Side-chain changes in a minibinder against a sigma-70 family factor

The target was an RNA polymerase sigma factor of the sigma-70 family, or possibly one domain of it, from Owenweeksia hongkongensis.

Target sequence: MANSYSSKNAQEARVIISGVQSGDRQQFEMLYDNYAPLLLGVISRVVEDERLAAEVLKDTFIKIRKDMIDGHCSADNLCTWMLSTARNLSLKVVGDRKLDQQLEETAGALELVLQRGYTVAQASEKLGMSEKEICQALHAELTTKWSQKG

Starting binder: SFLKEILELLDELLDGDFDDQPIIVEKLIKLLNKIKESGIDVEEYIEEARELLKKIENGEANQKTKNKIVELMVRIFMKVFSAEYEKRLKN

The predicted pose of the binder on its target:
């Protein structure tokens, strides 16, 4: 049973990959229907925003389809590869969002302190950031502008 | 829920190294026994998990075994997902 079962799973994966490579849209639709709940579950453990998680799921299947067509996946590890793809995209999206939030906070601190004359304490109260965070944001922006100019 | 516990073990497996495989499979067997007690027929998955644990204990904690554990967890997820969907239709 175990040997026959393992070989059958690899055979089923090869059929799916071959079908997608030959343009069989029903084969990919079956893959989506079978795996979407699982992949969304994996994504949702990383991406808490339901709308963003749904977007990551869509991007995951786009990447899975492209990699199957390009021959960048193996029947022997199809499940592991799909799950890793979903998880890696989820981690990237969360990391990118945190960076964007940090950039927005930096811009707000710079405007208040440097353009409107707020003290660090006043900017801290206005933005809901600690005084340490305000100072770090100002330092990061000045360091960045220094590096670009140099 | 059982689905969340399966996903948690899957995360541990994907994040871990090969030395984590025996602990993860032991946790999976414990989870499968809970699922069995709830009335979902998972006896075949318990037997598969025990066979994988034997292979791991005999030195086969490798990528091939990791892939087999992932495939098993996926089948368990699908089984539990279907069973929970059927319960919701009756309620």
């Amino acid at each position: 049973m175990a040997n026959s079962y393992s070989s059958k799973n690899a055979q089923e994966a090869r059929v799916i990959i071959s079908g997608v490579q030959s343009g069989d849209r029903q084969q990919f639709e079956m893959l989506y229907d079978n795996y979407a709940p699982l992949l969304l579950g994996v994504i949702s453990r990383v991406v808490e925003d339901e709308r963003l998680a749904a977007e990551v799921l869509k991007d995951t299947f786009i990447k899975i389809r492209k990699d199957m067509i390009d021959g960048h996946c193996s029947a022997d590890n199809l499940c592991t590869w799909m799950l890793s793809t979903a998880r890696n995209l989820s981690l990237k999206v969360v990391g990118d969002r945190k960076l964007d939030q940090q950039l927005e906070e930096t811009a707000g601190a710079l405007e208040l302190v440097l353009q409107r004359g707020y003290t660090v304490a006043q900017a801290s109260e206005k933005l809901g950031m600690s005084e340490k965070e305000i100072c770090q944001a100002l330092h990061a922006e000045l360091t960045t502008k220094w590096s670009q100019k140099g | 829920s059982f689905l969340k516990e399966i996903l948690e073990l899957l995360d541990e497996l994907l994040d871990g190294d090969f030395d984590d495989q025996p602990i993860i499979v032991e946790k999976l067997i414990k989870l499968l026994n809970k699922i069995k007690e709830s009335g979902i027929d998972v006896e075949e998955y318990i037997e598969e998990a025990r066979e994988l644990l034997k292979k791991i204990e005999n030195g086969e904690a490798n990528q091939k075994t990791k892939n087999k554990i992932v495939e098993l967890m996926v089948r368990i997820f699908m089984k539990v997902f279907s069973a929970e969907y059927e319960k919701r239709l009756k309620n």

All complexes here were modelled, so structures and binding outcomes alike are predictions rather than measurements.

The first mutant, p.Leu7Asn in binder helix 1, was predicted to be strongly deleterious against the starting design, which served as the reference. Leu7 had rested against target Gly41 and Arg45, and with asparagine the binder could not be placed reliably. Glycine leaves a helix surface open to a partner's nonpolar side chain, and a shorter, polar amide probably covered that patch poorly.

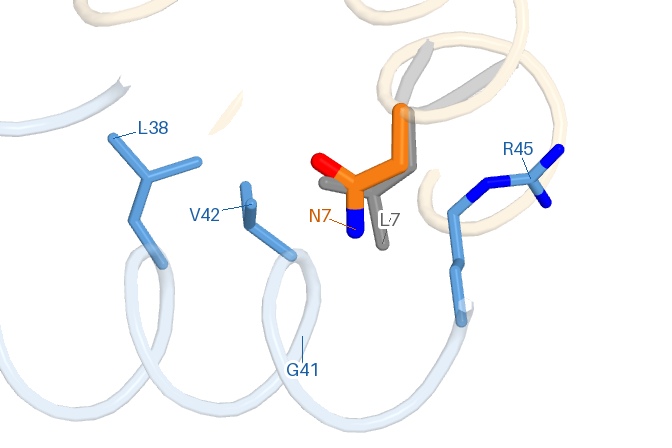
The p.Leu7Asn mutant laid onto the reference pose, with the old side chain gray, the new one orange, and target Leu38, Gly41, Val42 and Arg45 blue. Dashes in these pictures mark polar contacts in a single prediction; the description keeps to bonds found in a majority of the models.

In helix 4, p.Phe81Met underperformed the reference by a wide margin in silico. Phe81 had lain against target Pro37, whereas the mutant had no dependable binding mode. Aromatic faces pair well with proline rings, and flexible methionine may have been a poor substitute despite being hydrophobic.

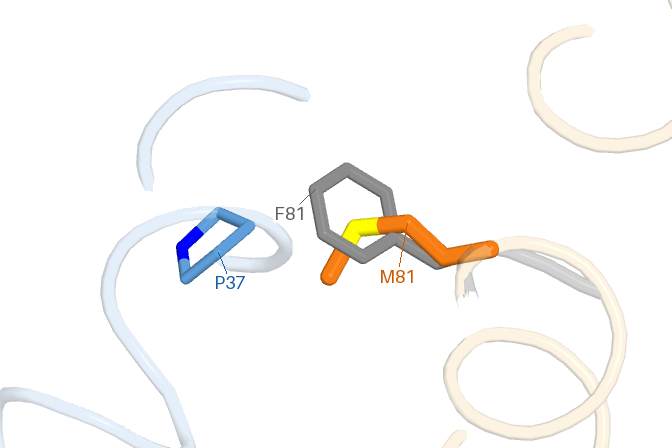
The p.Phe81Met mutant laid onto the reference pose, beside target Pro37.

The change p.Asn67Ser, also in helix 4, was predicted to be highly deleterious. Asn67 had hydrogen-bonded to the target's Asp76 backbone and to Thr80 while contacting Asn77. No convincing complex emerged with serine, which was probably too short to bridge that loop and the adjoining helix.

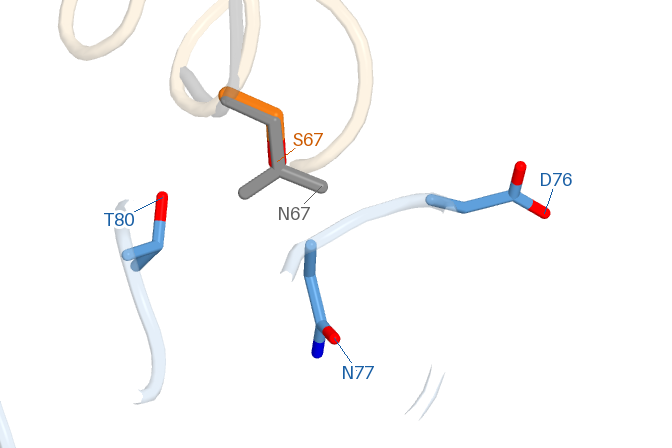
The p.Asn67Ser mutant laid onto the reference pose, with target Asp76, Asn77 and Thr80.

Back in helix 1, p.Leu7Ile severely underperformed in silico. The fit against target Gly41 and Arg45 gave way to an uncertain placement. Isoleucine is as nonpolar as leucine but branches nearer the backbone, so this result and the asparagine one suggested a need for leucine's shape as well as its hydrophobicity.

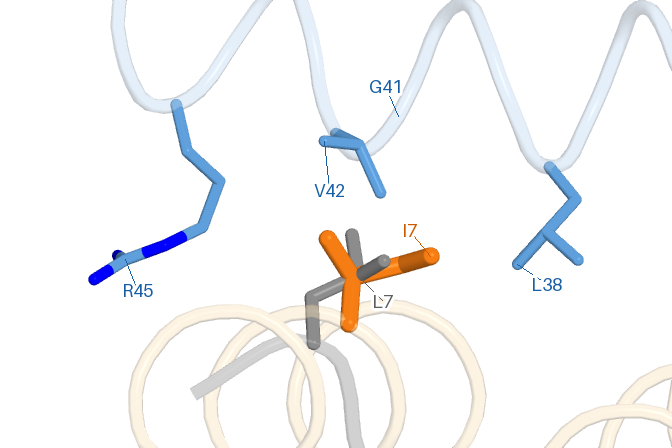
The p.Leu7Ile change with target Leu38, Gly41, Val42 and Arg45.

A mutant combining p.Glu8Gln in helix 1 with p.Glu71Trp and p.Met78Val in helix 4 was predicted to be strongly deleterious. In the reference, Glu8 grazed target Arg45, Glu71 hydrogen-bonded to target Asn9 and touched Cys79, and Met78 lay against target Asn34 and Tyr35. The mutant lacked a trustworthy pose. Bulky tryptophan may have crowded a polar site, but no single change could be blamed.

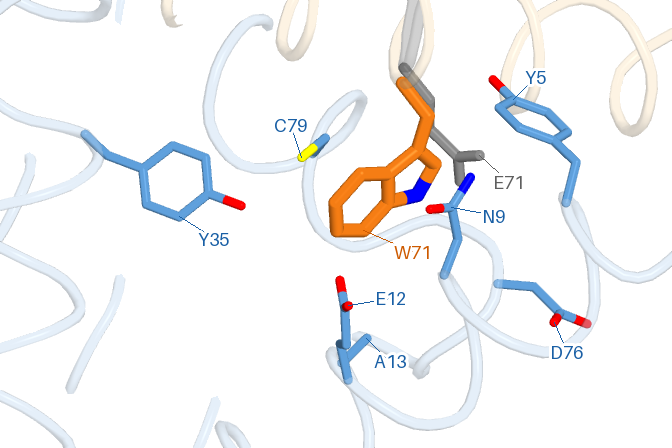
The p.Glu71Trp change among target residues including Tyr5, Asn9, Tyr35 and Cys79.

The helix 4 change p.Gln63Val was predicted to be neutral. Gln63 had brushed target Thr80, while valine brushed target Glu131 in a different binding pose. Neither contact was substantial, and the change was not kept.

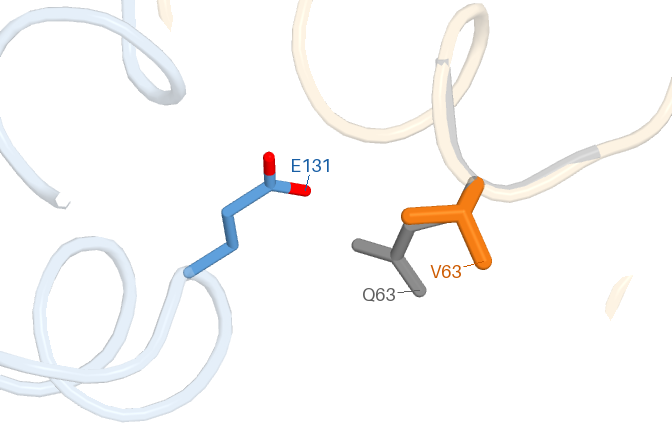
The p.Gln63Val change near target Glu131, with the old binder laid onto the new pose.

At the same position, p.Gln63Leu roughly matched the reference in silico. Again the pose shifted, trading a faint contact with target Thr80 for one with Glu131. A nonpolar side chain seemed to offer nothing here, and Gln63 stayed.

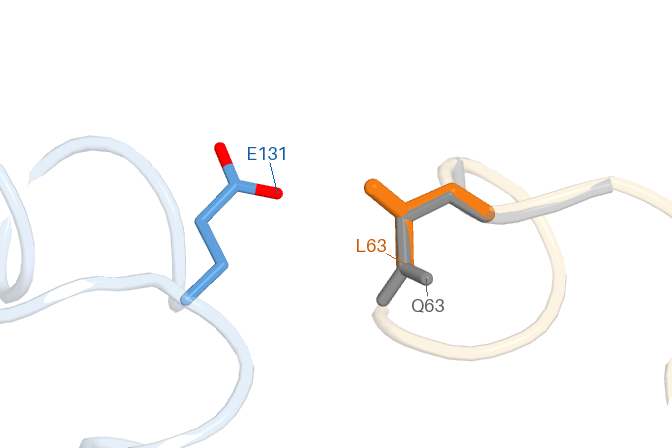
The p.Gln63Leu change near target Glu131, with the old binder laid onto the new pose.

The charge reversal p.Lys4Glu in helix 1 was predicted to be beneficial, and this mutant became the reference. Both side chains only skimmed target Arg45, so direct contacts did not explain the gain. Replacing a positive charge with a negative one near that arginine plausibly improved longer-range electrostatics.

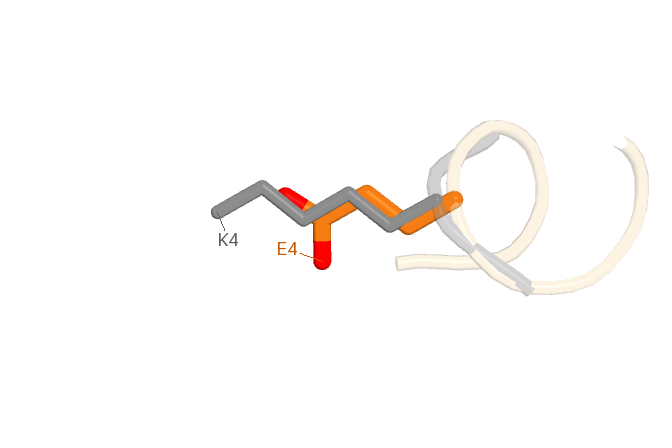
The p.Lys4Glu change, with no target residue close enough to be drawn.

With Glu4 in place, p.Glu8Asp performed about as well as the reference in silico and was not retained. Where Glu8 had hardly reached target Arg45, Asp8 formed a salt bridge with it, as did binder Glu4. However, binder Asp11 lost its packing against that arginine, so the gains and the loss may have cancelled.

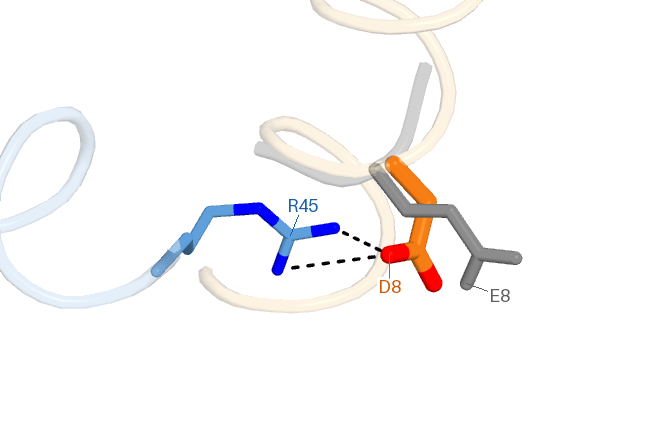
The p.Glu8Asp change beside target Arg45.

In helix 4, p.Met78Ser outperformed the reference in silico and was carried forward. Met78 had pressed against target Asn34, Tyr35 and Leu38, whereas serine made no lasting contact. Lost packing does not itself explain an improvement, but the long methionine may have been slightly crowding this surface.

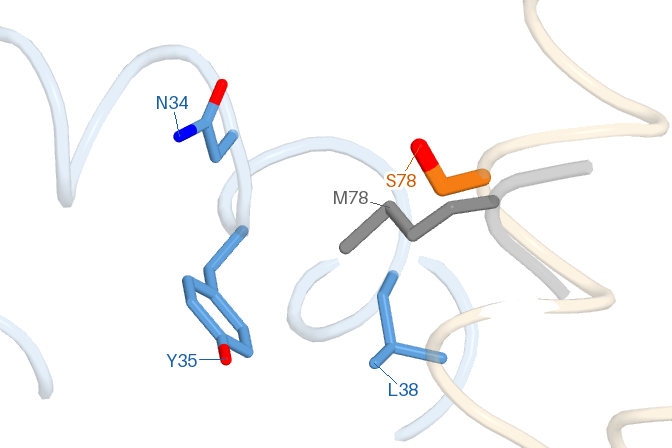
The p.Met78Ser change with target Asn34, Tyr35 and Leu38.

Near the binder's C-terminus, p.Lys90Asn was predicted to be neutral against this new reference. Neither residue engaged the target consistently, which probably made the charge unimportant. Lys90 remained.

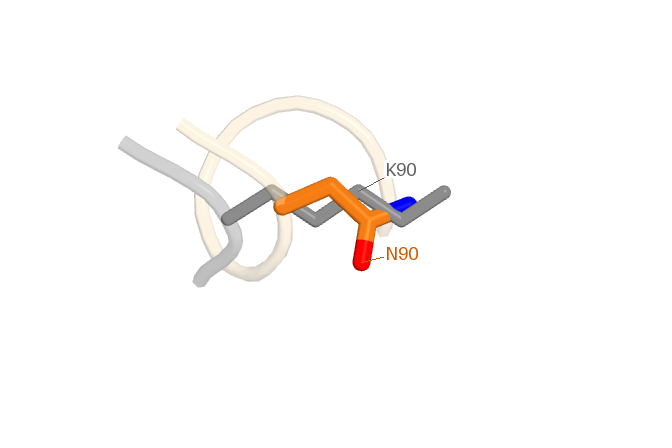
The p.Lys90Asn change, with no target residue near enough to show.

The helix 4 mutant p.Glu71Gly underperformed in silico. Glycine gave up the hydrogen bond to target Asn9 and the packing against Asn9 and Cys79. A new contact between binder Leu14 and target Leu83 apparently did not compensate, and glycine's flexibility may also have weakened the helix.

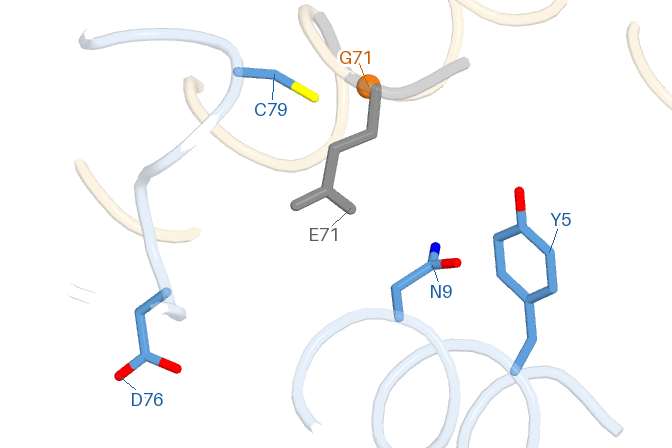
The p.Glu71Gly change with target Tyr5, Asn9, Asp76 and Cys79.

For p.Leu7Asp in helix 1, the predicted effect was severely deleterious. Leu7 had nestled against target Gly41, Val42 and Arg45, and the mutant found no reliable pose. Even with an arginine nearby, an acid did not suit this spot, consistent with a need for a leucine-shaped hydrocarbon.

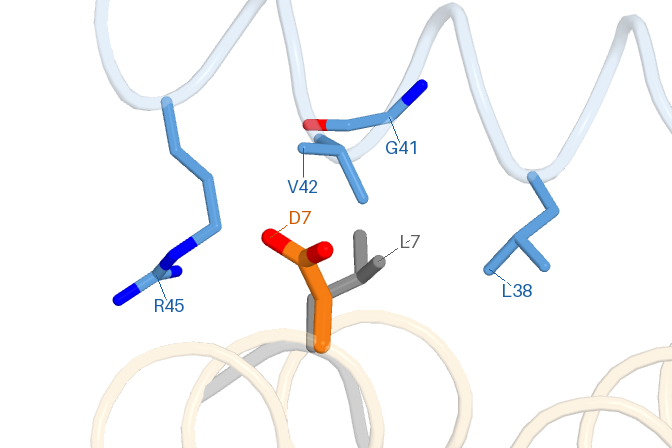
The p.Leu7Asp mutant laid onto the reference pose, with target Leu38, Gly41, Val42 and Arg45.

Further along helix 1, p.Asp15Gln was predicted to be neutral and was set aside. The salt bridge to target Arg87 became a hydrogen bond with added packing, suggesting that this arginine accepted an uncharged polar partner about as readily.

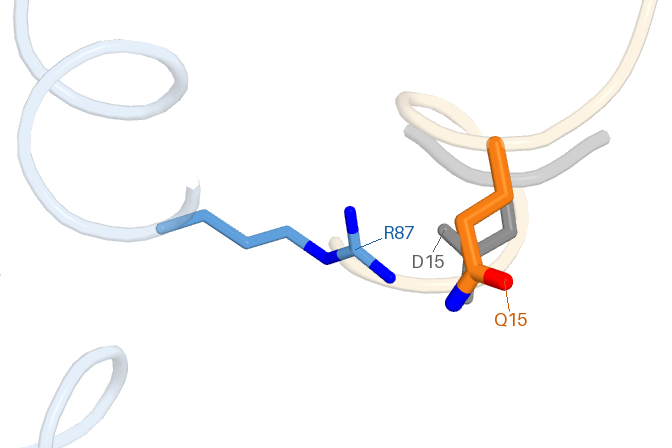
The p.Asp15Gln change beside target Arg87.

In helix 3, p.Glu48Asp came out level with the reference in silico. Both acids made only glancing contact with target Tyr5. A new hydrogen bond from binder Arg75 to target Asn9 brought no evident advantage, and Glu48 stayed.

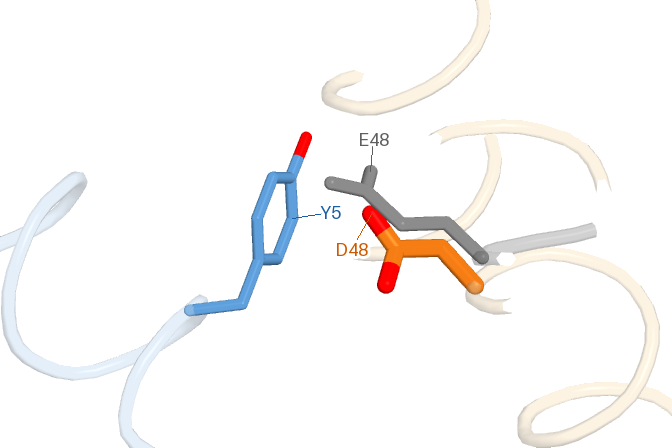
The p.Glu48Asp change near target Tyr5.

The helix 4 change p.Lys68Glu was predicted to be neutral, leaving the reference as it was. Lysine had lightly touched target Tyr5 and Ser6, and glutamate only just reached Ser6. The position was probably too peripheral for its charge to matter much.

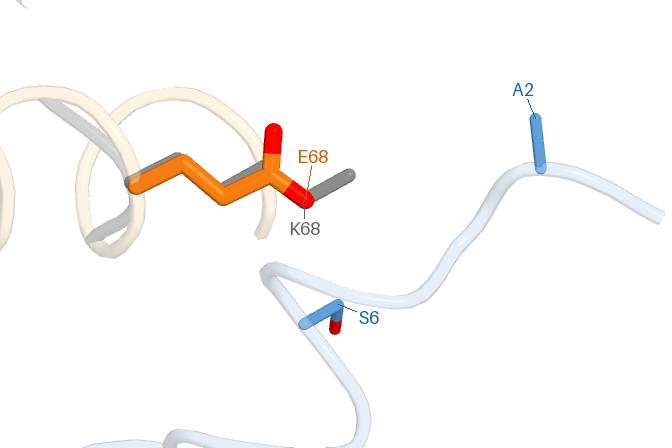
The p.Lys68Glu change with target Ala2 and Ser6.

Combining p.Leu10Ile in helix 1 with p.Lys68Glu and p.Val74Ala in helix 4 gave a mutant that outperformed the reference in silico and replaced it. Leu10 had merely grazed target Leu38 and Leu83, whereas Ile10 packed against Leu83. Val74 had sat against target Tyr35, Leu38 and Cys79, and alanine kept only faint contact with the latter two. Glu68 had no persistent partner, and binder Glu71 lost its packing against target Cys79. A smaller residue at 74 may have let Ile10 settle closer, but neither change was tested alone, and p.Lys68Glu by itself had been neutral.

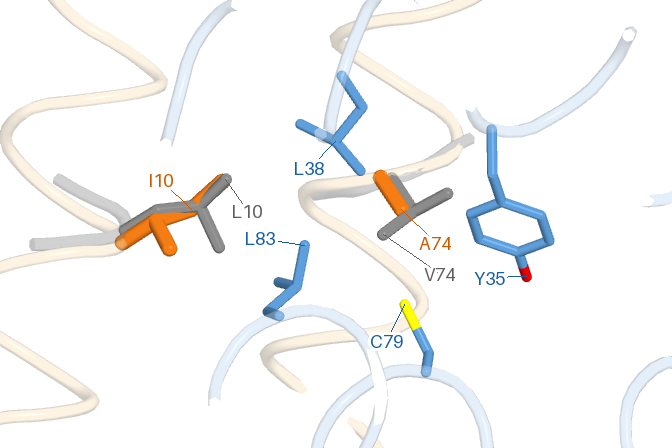
The p.Val74Ala and p.Leu10Ile changes with target Tyr35, Leu38, Cys79 and Leu83.

On that background, p.Phe77Tyr in helix 4 was predicted to be neutral and was not adopted. Tyrosine preserved the packing against target Pro37 and Leu38, and binder Glu68 gained a hydrogen bond to target Ser6. The ring appeared to be what mattered, with the hydroxyl simply tolerated.

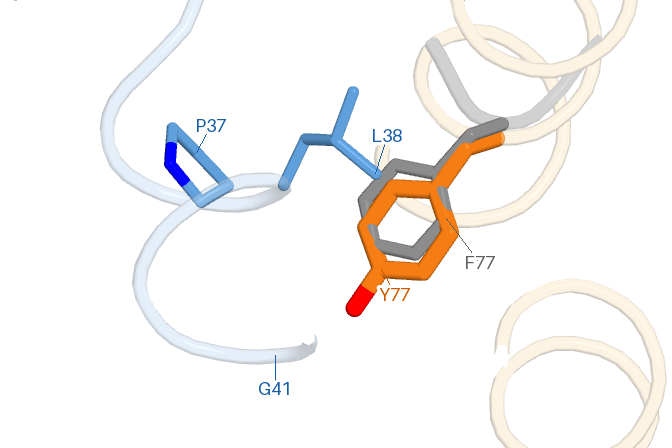
The p.Phe77Tyr change with target Pro37, Leu38 and Gly41.

The best design overall carried p.Lys4Glu, p.Leu10Ile, p.Lys68Glu, p.Val74Ala and p.Met78Ser. It far outperformed the starting binder in silico, and its interface was modelled with confidence.

Final binder: SFLEEILELIDELLDGDFDDQPIIVEKLIKLLNKIKESGIDVEEYIEEARELLKKIENGEANQKTKNEIVELMARIFSKVFSAEYEKRLKN

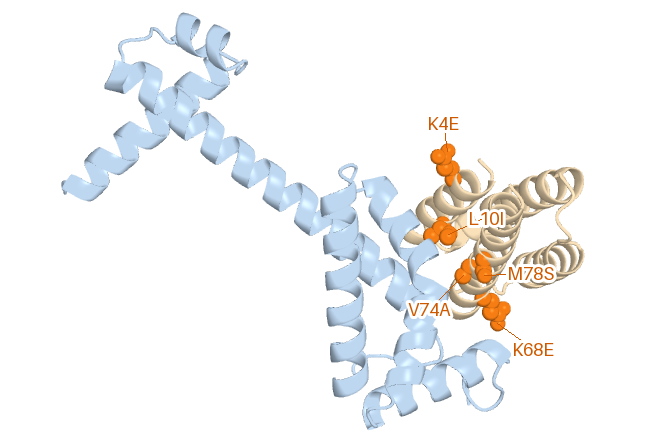
The whole final complex, with the target pale blue, the binder pale orange and the side chains that differ from the start as orange spheres.

Against this target, the predictions favored a closely fitted nonpolar core. Binder Leu7 covered target Gly41, Val42 and Arg45, binder Ile10 met target Leu83, and binder Val70, which was never varied, lay against target Cys79, Thr80 and Leu83. Aromatic rings suited the surface around target Pro37, with phenylalanine or tyrosine at binder position 77 and phenylalanine at 81.

Around that core, they favored binder Asn67 for its hydrogen bond to target Thr80, and an acidic face on helix 1 toward target Arg45 and Arg87. That face included Glu4 at the edge, Asp11 bridging both arginines, and Asp15, for which glutamine served about equally. Serine was preferred to methionine at binder position 78, and alanine at 74 worked as part of a combination.

The binder changes to avoid, according to the predictions, were polar or beta-branched replacements for Leu7, shortening Asn67 to serine, trading the Phe81 ring for methionine, and stripping Glu71 down to glycine.